Q: How does a nanobody hold on to a surface where acidic side chains sit beside exposed aromatic and aliphatic ones? That is the problem at this site on a GNAT family acetyltransferase from Bacillota.

The target sequence, possibly one domain of the protein: MKFEPIDIKKHRDYIILFRRDSFVVSFGTDEEFGDEEEYLNWIKASASEFPDGFVMAWEDEIPIGQIELTIRKYEGKTIGYTNLYYLIPEKRGLGLGKELHRYALQFFRKHGISEYHLRVSPSNQ

The starting nanobody: DVQLQASGGGSVQAGGSLRLSCVASQNISRFYLMGWYRQVPGSQRERVALISSSVTAYAGSVEGRFTISRDNAKNSIYLQMNNLKPEDSAVYYCRAERRRDYWGQGTQVTVSS

Modelled complex:
Amino acid sequence: MKFEPIDIKKHRDYIILFRRDSFVVSFGTDEEFGDEEEYLNWIKASASEFPDGFVMAWEDEIPIGQIELTIRKYEGKTIGYTNLYYLIPEKRGLGLGKELHRYALQFFRKHGISEYHLRVSPSNQ
Amino acid sequence: DVQLQASGGGSVQAGGSLRLSCVASQNISRFYLMGWYRQVPGSQRERVALISSSVTAYAGSVEGRFTISRDNAKNSIYLQMNNLKPEDSAVYYCRAERRRDYWGQGTQVTVSS
Repeated sequence: MKFEPIDIKKHRDYIILFRRDSFVVSFGTDEEFGDEEEYLNWIKASASEFPDGFVMAWEDEIPIGQIELTIRKYEGKTIGYTNLYYLIPEKRGLGLGKELHRYALQFFRKHGISEYHLRVSPSNQ
Repeated sequence: DVQLQASGGGSVQAGGSLRLSCVASQNISRFYLMGWYRQVPGSQRERVALISSSVTAYAGSVEGRFTISRDNAKNSIYLQMNNLKPEDSAVYYCRAERRRDYWGQGTQVTVSS
């Protein structure tokens, strides 16, 4: 599994497909996903500071997943957030979620973050 | 190289239905993403429906009215369009993606009030 920064212009449709499916998996529907343009603008703004926090997972040139990680200051501390771990249905139940989490821990370590929280995005994961 | 042939467009009154077909020259199971897009003159091509494996997504303006499907045996994807509205009038293009984009030539849908 190989992780590369999201290219919004090139991979827009994969990004939307994966995020909408994450809502279906979590809530049974993607009706609460919200505005696609607002979501993509949020990715663009957030990734401008930490591009390696917004990555697509690849296997043999096939997009198979997505990770969204943010870092923000809260009450004088810098805290990491895991906003999304996503795998396509065919790759679930194979232990690959540990590789997503390993990437996230390496990202937080790289940026000096020792505390992180699961965060629900504005479109409610 | 991959060739995509889109068909099934036509003229219909509002509330009507059409079914678009897109036939690929290669086995469609090799594509990571396929979909339907539409364009009116002077506007950007917009996403209508996507399919990847068993996962689908729709533009909000067509959700509940349009259904994308795939038939690997016929190397085809389809767009079933129900309860058509005048704002659905456009040229509809099918897309397939594997390393690069492949686009069909388009098929015109015209919905009259």

A: It has to cover the nonpolar groups while leaving the charged ones with partners or water. Every structure and binding outcome here is computed, not measured. Numbering is sequential along each chain, with no antibody scheme.

At the start, binder Y32, L33 and E97 gather around target Y14, while binder L50 and V55 cover target L17. Binder R47, R95 and R99 form salt bridges with target E36, D13 and E61, respectively.

Q: What does R95K do in the binder's CDR3?

A: Predicted binding is about the same. Lysine keeps the salt bridge that arginine makes with target D13, which suggests that either positive group can serve. The starting design remains the current lead.

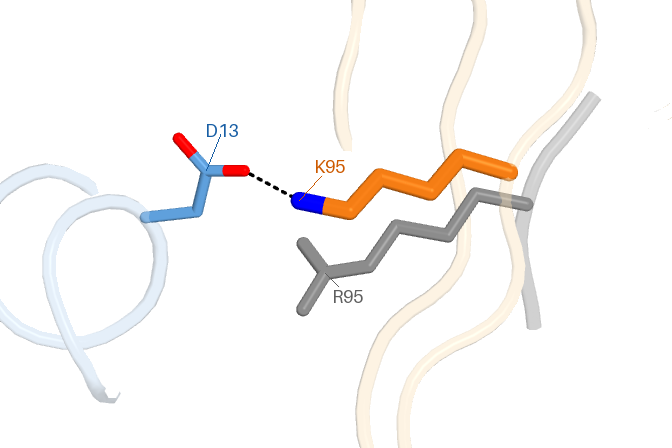
R95K beside target D13, with the old side chain in gray, the new one in orange and the target in blue. The close-ups each come from a single predicted structure, whose polar contacts are dashed; the discussion ignores those that don't recur across predictions.

Q: What about L33K in CDR1 together with L50T in CDR2?

A: The predicted effect is negative, so both leucines stay. In the current lead, binder L33 rests on target Y14, and binder L50 on target D13 and L17. The mutant cannot be placed reliably, so its contacts are unknown. Losing nonpolar surface may matter, but neither edit can be singled out.

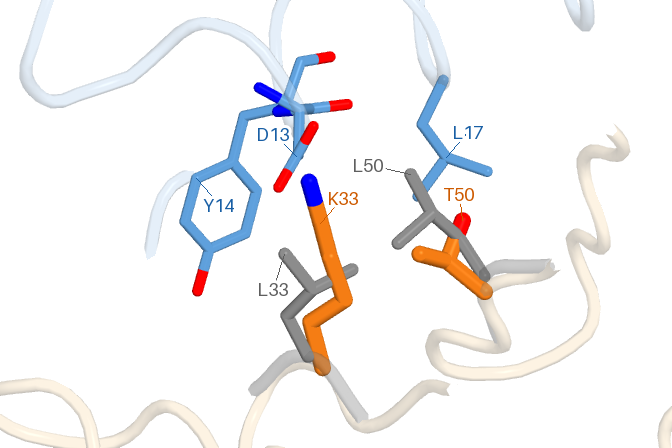
L33K and L50T laid onto the earlier pose, with target D13, Y14 and L17.

Q: And S52T, in CDR2?

A: This edit is expected to enhance affinity, and it joins the current lead. Threonine adds a methyl group, yet it only grazes target L17, as serine does. Nearby, binder S54 gains contact with target P89. The branched side chain may steady the loop, though its own contacts do not explain the gain.

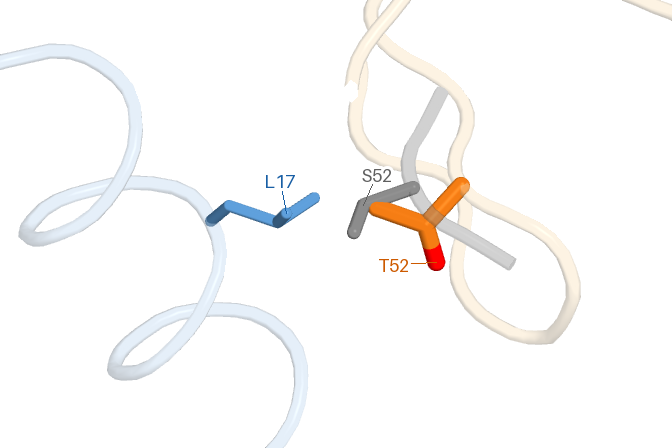
S52T shown with target L17.

Q: How does a mutant with L33T and the CDR2 edit A57E fare?

A: It shows a large predicted loss and is set aside. Threonine replaces the leucine lying against target Y14, and glutamate replaces an alanine at the edge of target L17 and R20. No dependable binding arrangement emerges. Poorer cover for the tyrosine and a charge beside the target's leucine are both possible causes.

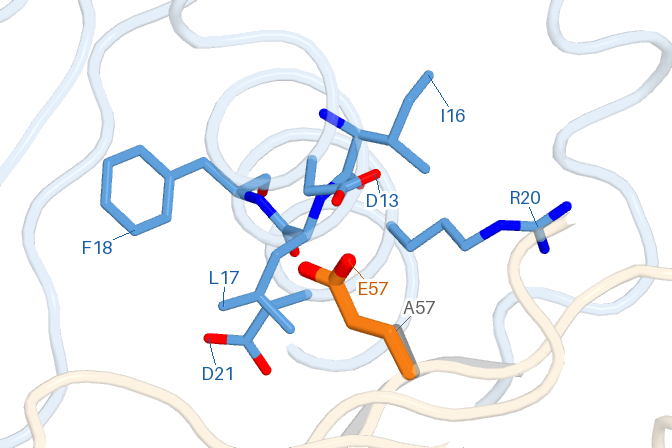
A57E laid onto the earlier pose, with target residues including L17, R20 and D21.

Q: What happens with E97Q in CDR3?

A: Predicted binding is stronger, and the edit is carried forward. Both residues lie against target Y14 and hydrogen-bond to it, glutamine through its backbone. Binder R98 also gains contact with target E61, and binder R99 a salt bridge with target E4. Removing a negative charge probably helps the loop settle on this acidic surface.

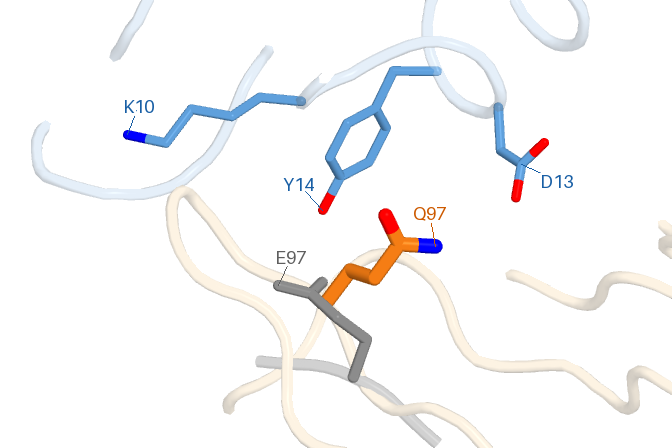
E97Q with target K10, D13 and Y14.

Q: Suppose Y32V, S54Q and R99S come together, one in each CDR?

A: The predicted effect is strongly negative, so the current lead stands. In that lead, binder Y32 touches target Y14, I62 and I88, and binder S54 hydrogen-bonds to target E90. Binder R99 pairs with target E4 and E61 and leans on target W58. Losing the arginine's network is a plausible cause, but the edits are not separated and the mutant has no trustworthy placement.

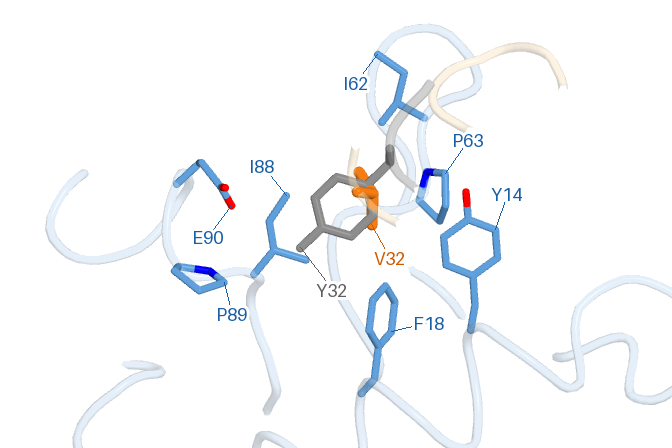
Y32V among target residues including Y14, I62 and I88.

Q: What does S54R do alone?

A: It is expected to reduce affinity sharply and is not kept. Serine touches target P89 and hydrogen-bonds to target E90. Arginine keeps the proline contact and forms a salt bridge with target D21, but approaches the positive target R92. The binder shifts, and its S53 loses a hydrogen bond to target E90. In this background, the rearrangement seems to cost more than the new bridge returns.

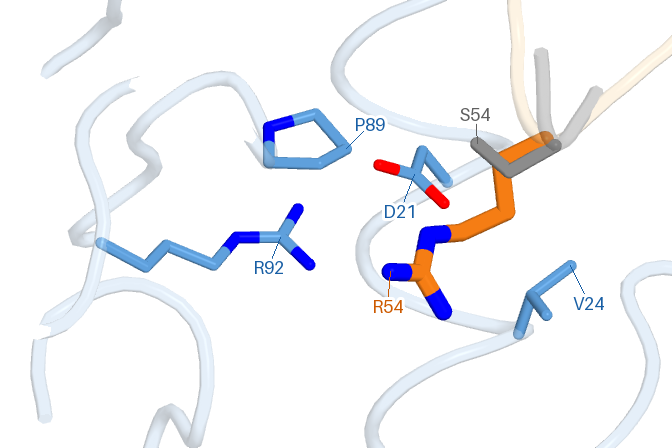
S54R with target D21, V24, P89 and R92, the old binder laid onto the new pose.

Q: And Y32D, in CDR1?

A: Predicted binding is weaker, so tyrosine stays. Its ring sits against target Y14, I62 and I88, whereas aspartate hardly reaches the first two. Binder R98 also loses contact with target E61. A carboxylate is probably a poor neighbor for this largely nonpolar patch.

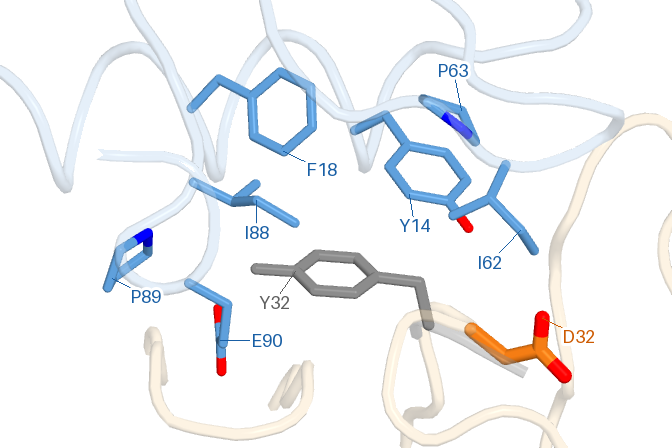
Y32D with target Y14, I62, I88 and their neighbors.

Q: What comes of pairing L50N with A57L in CDR2?

A: The pair brings a predicted gain, and both edits enter the current lead. At binder position 50, asparagine gives up most of leucine's contact with target D13. At 57, leucine lies against target L17 and R20, where alanine only skims L17. That added nonpolar contact may outweigh a lost salt bridge between binder R47 and target D13, although neither edit is tested alone.

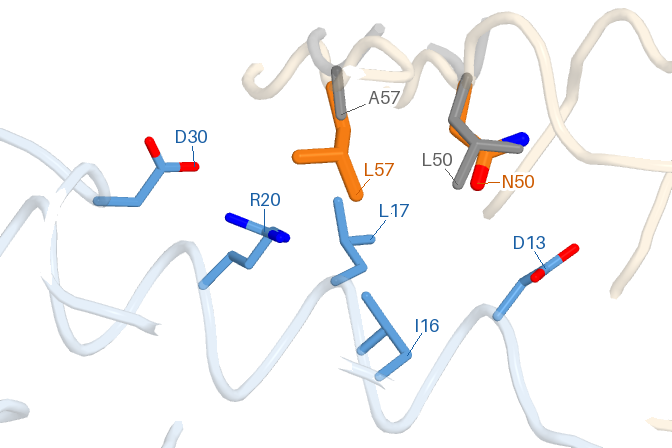
A57L and L50N with target residues including D13, L17 and R20.

Q: What if that asparagine then changes, with N50M?

A: The predicted effect is negative, and asparagine is retained. Methionine reaches target D13 and L17 more fully, but hydrogen bonds disappear between binder S54 and target E90, and between the binder R98 backbone and target Y14. Filling this space may disturb the fit of the loops elsewhere.

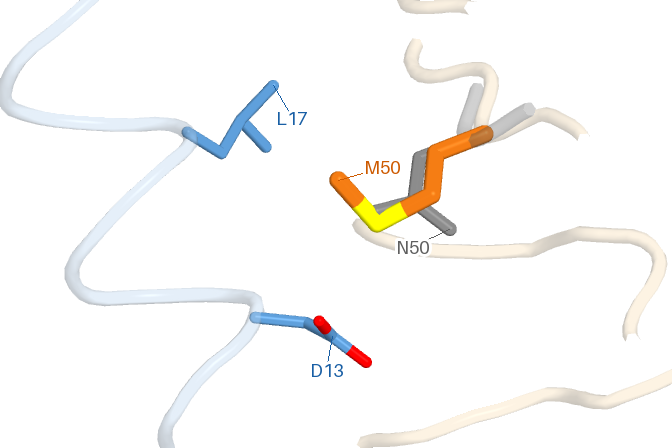
N50M beside target D13 and L17.

Q: How about Y32G, S54R and the CDR3 edit D101E together?

A: They are expected to enhance affinity, and this mutant becomes the current lead. Glycine gives up nearly all of tyrosine's contact with target Y14, I62 and I88. Binder R54 lies on target P89 and E90, without serine's hydrogen bond, and binder residue 101 makes no lasting contact before or after. Elsewhere, binder R47 regains its bridge to target D13, while binder T52 and V55 close on target L17 and D21, respectively.

Since S54R alone gives a large predicted loss in an earlier lead, its surroundings appear to matter. Removing the ring may let the binder seat differently, but no single edit can take the credit.

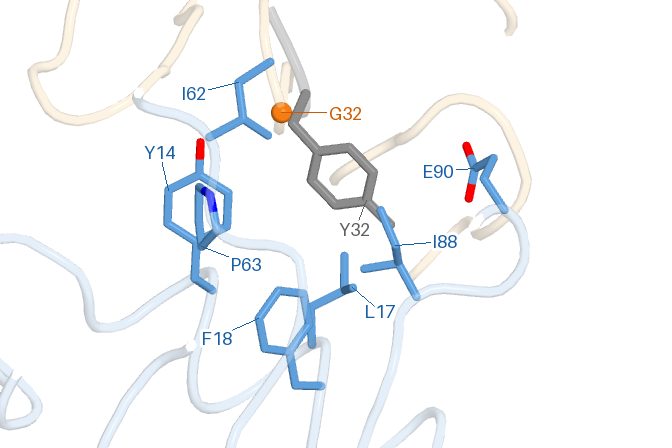
Y32G with target residues including Y14, L17, I62 and I88.

Q: What does L33H do in CDR1?

A: It gives a predicted loss and is dropped. Histidine keeps leucine's contacts with target D13 and Y14 and adds target L17. However, binder V55 comes away from that same leucine, and binder R54 from target E90. The rigid, more polar ring may fit at its neighbors' expense.

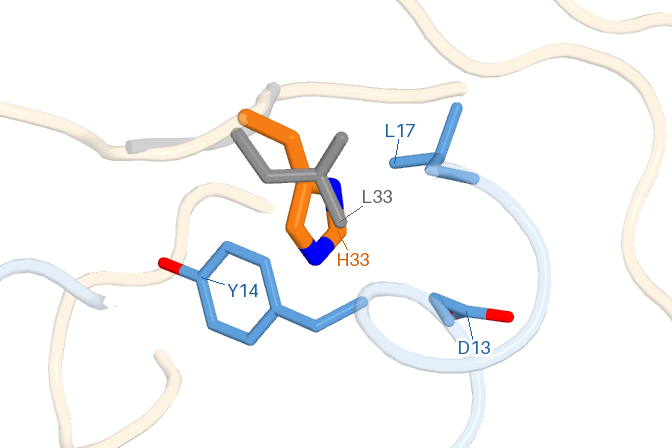
L33H with target D13, Y14 and L17.

Q: And L33V at the same position?

A: Predicted binding is weaker, so leucine stays. Valine keeps target Y14 but trades target D13 for L17. Although binder N50 gains a hydrogen bond to target D13, binder Y37 and T52 lose their packing on the target. Being nonpolar is apparently not enough here, and shape seems to count too.

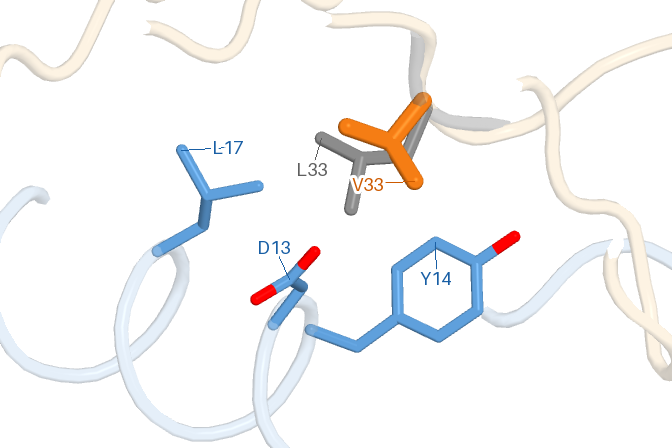
L33V beside target D13, Y14 and L17.

Q: What about R30S, also in CDR1?

A: The predicted effect is neutral, and the current lead keeps arginine. Either residue merely brushes target I62, so this charge appears to contribute little at the interface.

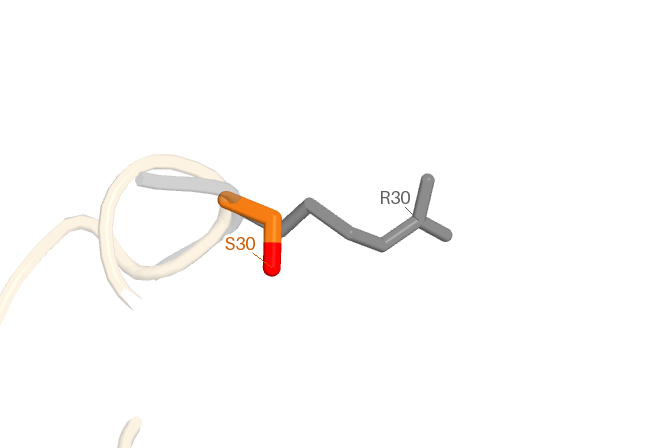
R30S, with no target residue close enough to be drawn.

Q: How do T52S, R95Y and R98M fare as a set?

A: Predicted binding is much weaker, and none is adopted. Serine at binder position 52 still touches target L17. Methionine at 98 keeps the backbone hydrogen bond to target Y14 and meets target E61, but lacks arginine's bond to the target D60 backbone. Tyrosine at 95 forfeits the salt bridge with target D13. Removing positive charges that face an acidic surface is a likely cause, though each edit's share is unknown.

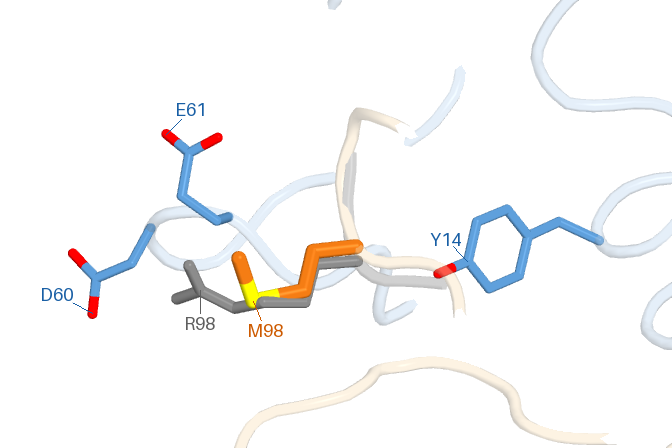
R98M with target Y14, D60 and E61.

Q: What happens with L33Y?

A: It is expected to reduce affinity, leaving the current lead unchanged. Tyrosine adds target L17 to leucine's contacts with target D13 and Y14, but binder Y37 no longer presses on target D13, nor binder R54 on target E90. As with histidine, a ring here may unsettle the surrounding fit.

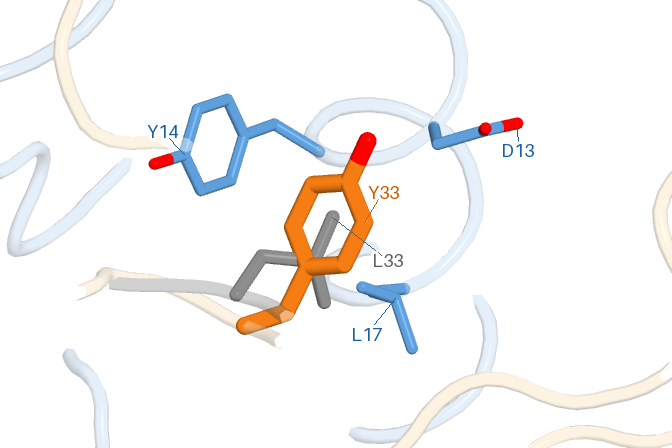
L33Y shown with target D13, Y14 and L17.

Q: Which design comes out best overall?

A: The one carrying Y32G, L50N, S52T, S54R, A57L, E97Q and D101E. Its predicted binding is much stronger than the starting design's, and its interface is modelled with confidence.

Its sequence: DVQLQASGGGSVQAGGSLRLSCVASQNISRFGLMGWYRQVPGSQRERVANITSRVTLYAGSVEGRFTISRDNAKNSIYLQMNNLKPEDSAVYYCRAQRRREYWGQGTQVTVSS

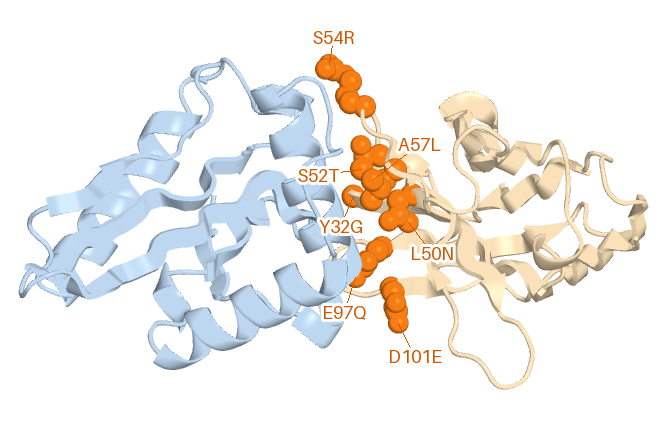
The final complex, with the target in pale blue, the binder in pale orange and side chains that differ from the start as orange spheres.

Q: So what does this target want from a binder?

A: The predictions favor a fitted nonpolar center with positive charges placed against the target's acids. In the center, binder L33 covers target Y14 and does better than histidine, valine or tyrosine. Binder T52, V55 and L57 supply small to medium side chains around target L17.

Around that center, target D13 takes a hydrogen bond from binder Y37 and salt bridges from binder R47 and R95, with lysine a comparable option at 95. Binder R99 spans target E4 and E61, binder R98 bonds to the target D60 backbone, and binder S53 bonds to target E90. Neutral glutamine is preferred to glutamate at binder position 97.

The predictions argue against aspartate at binder position 32, methionine in place of asparagine at 50, and combinations that strip positive charge from CDR3. They also favor judging an edit by the whole interface, because a new contact can displace others, and arginine at binder position 54 accompanies a predicted loss in one setting and a predicted gain in another.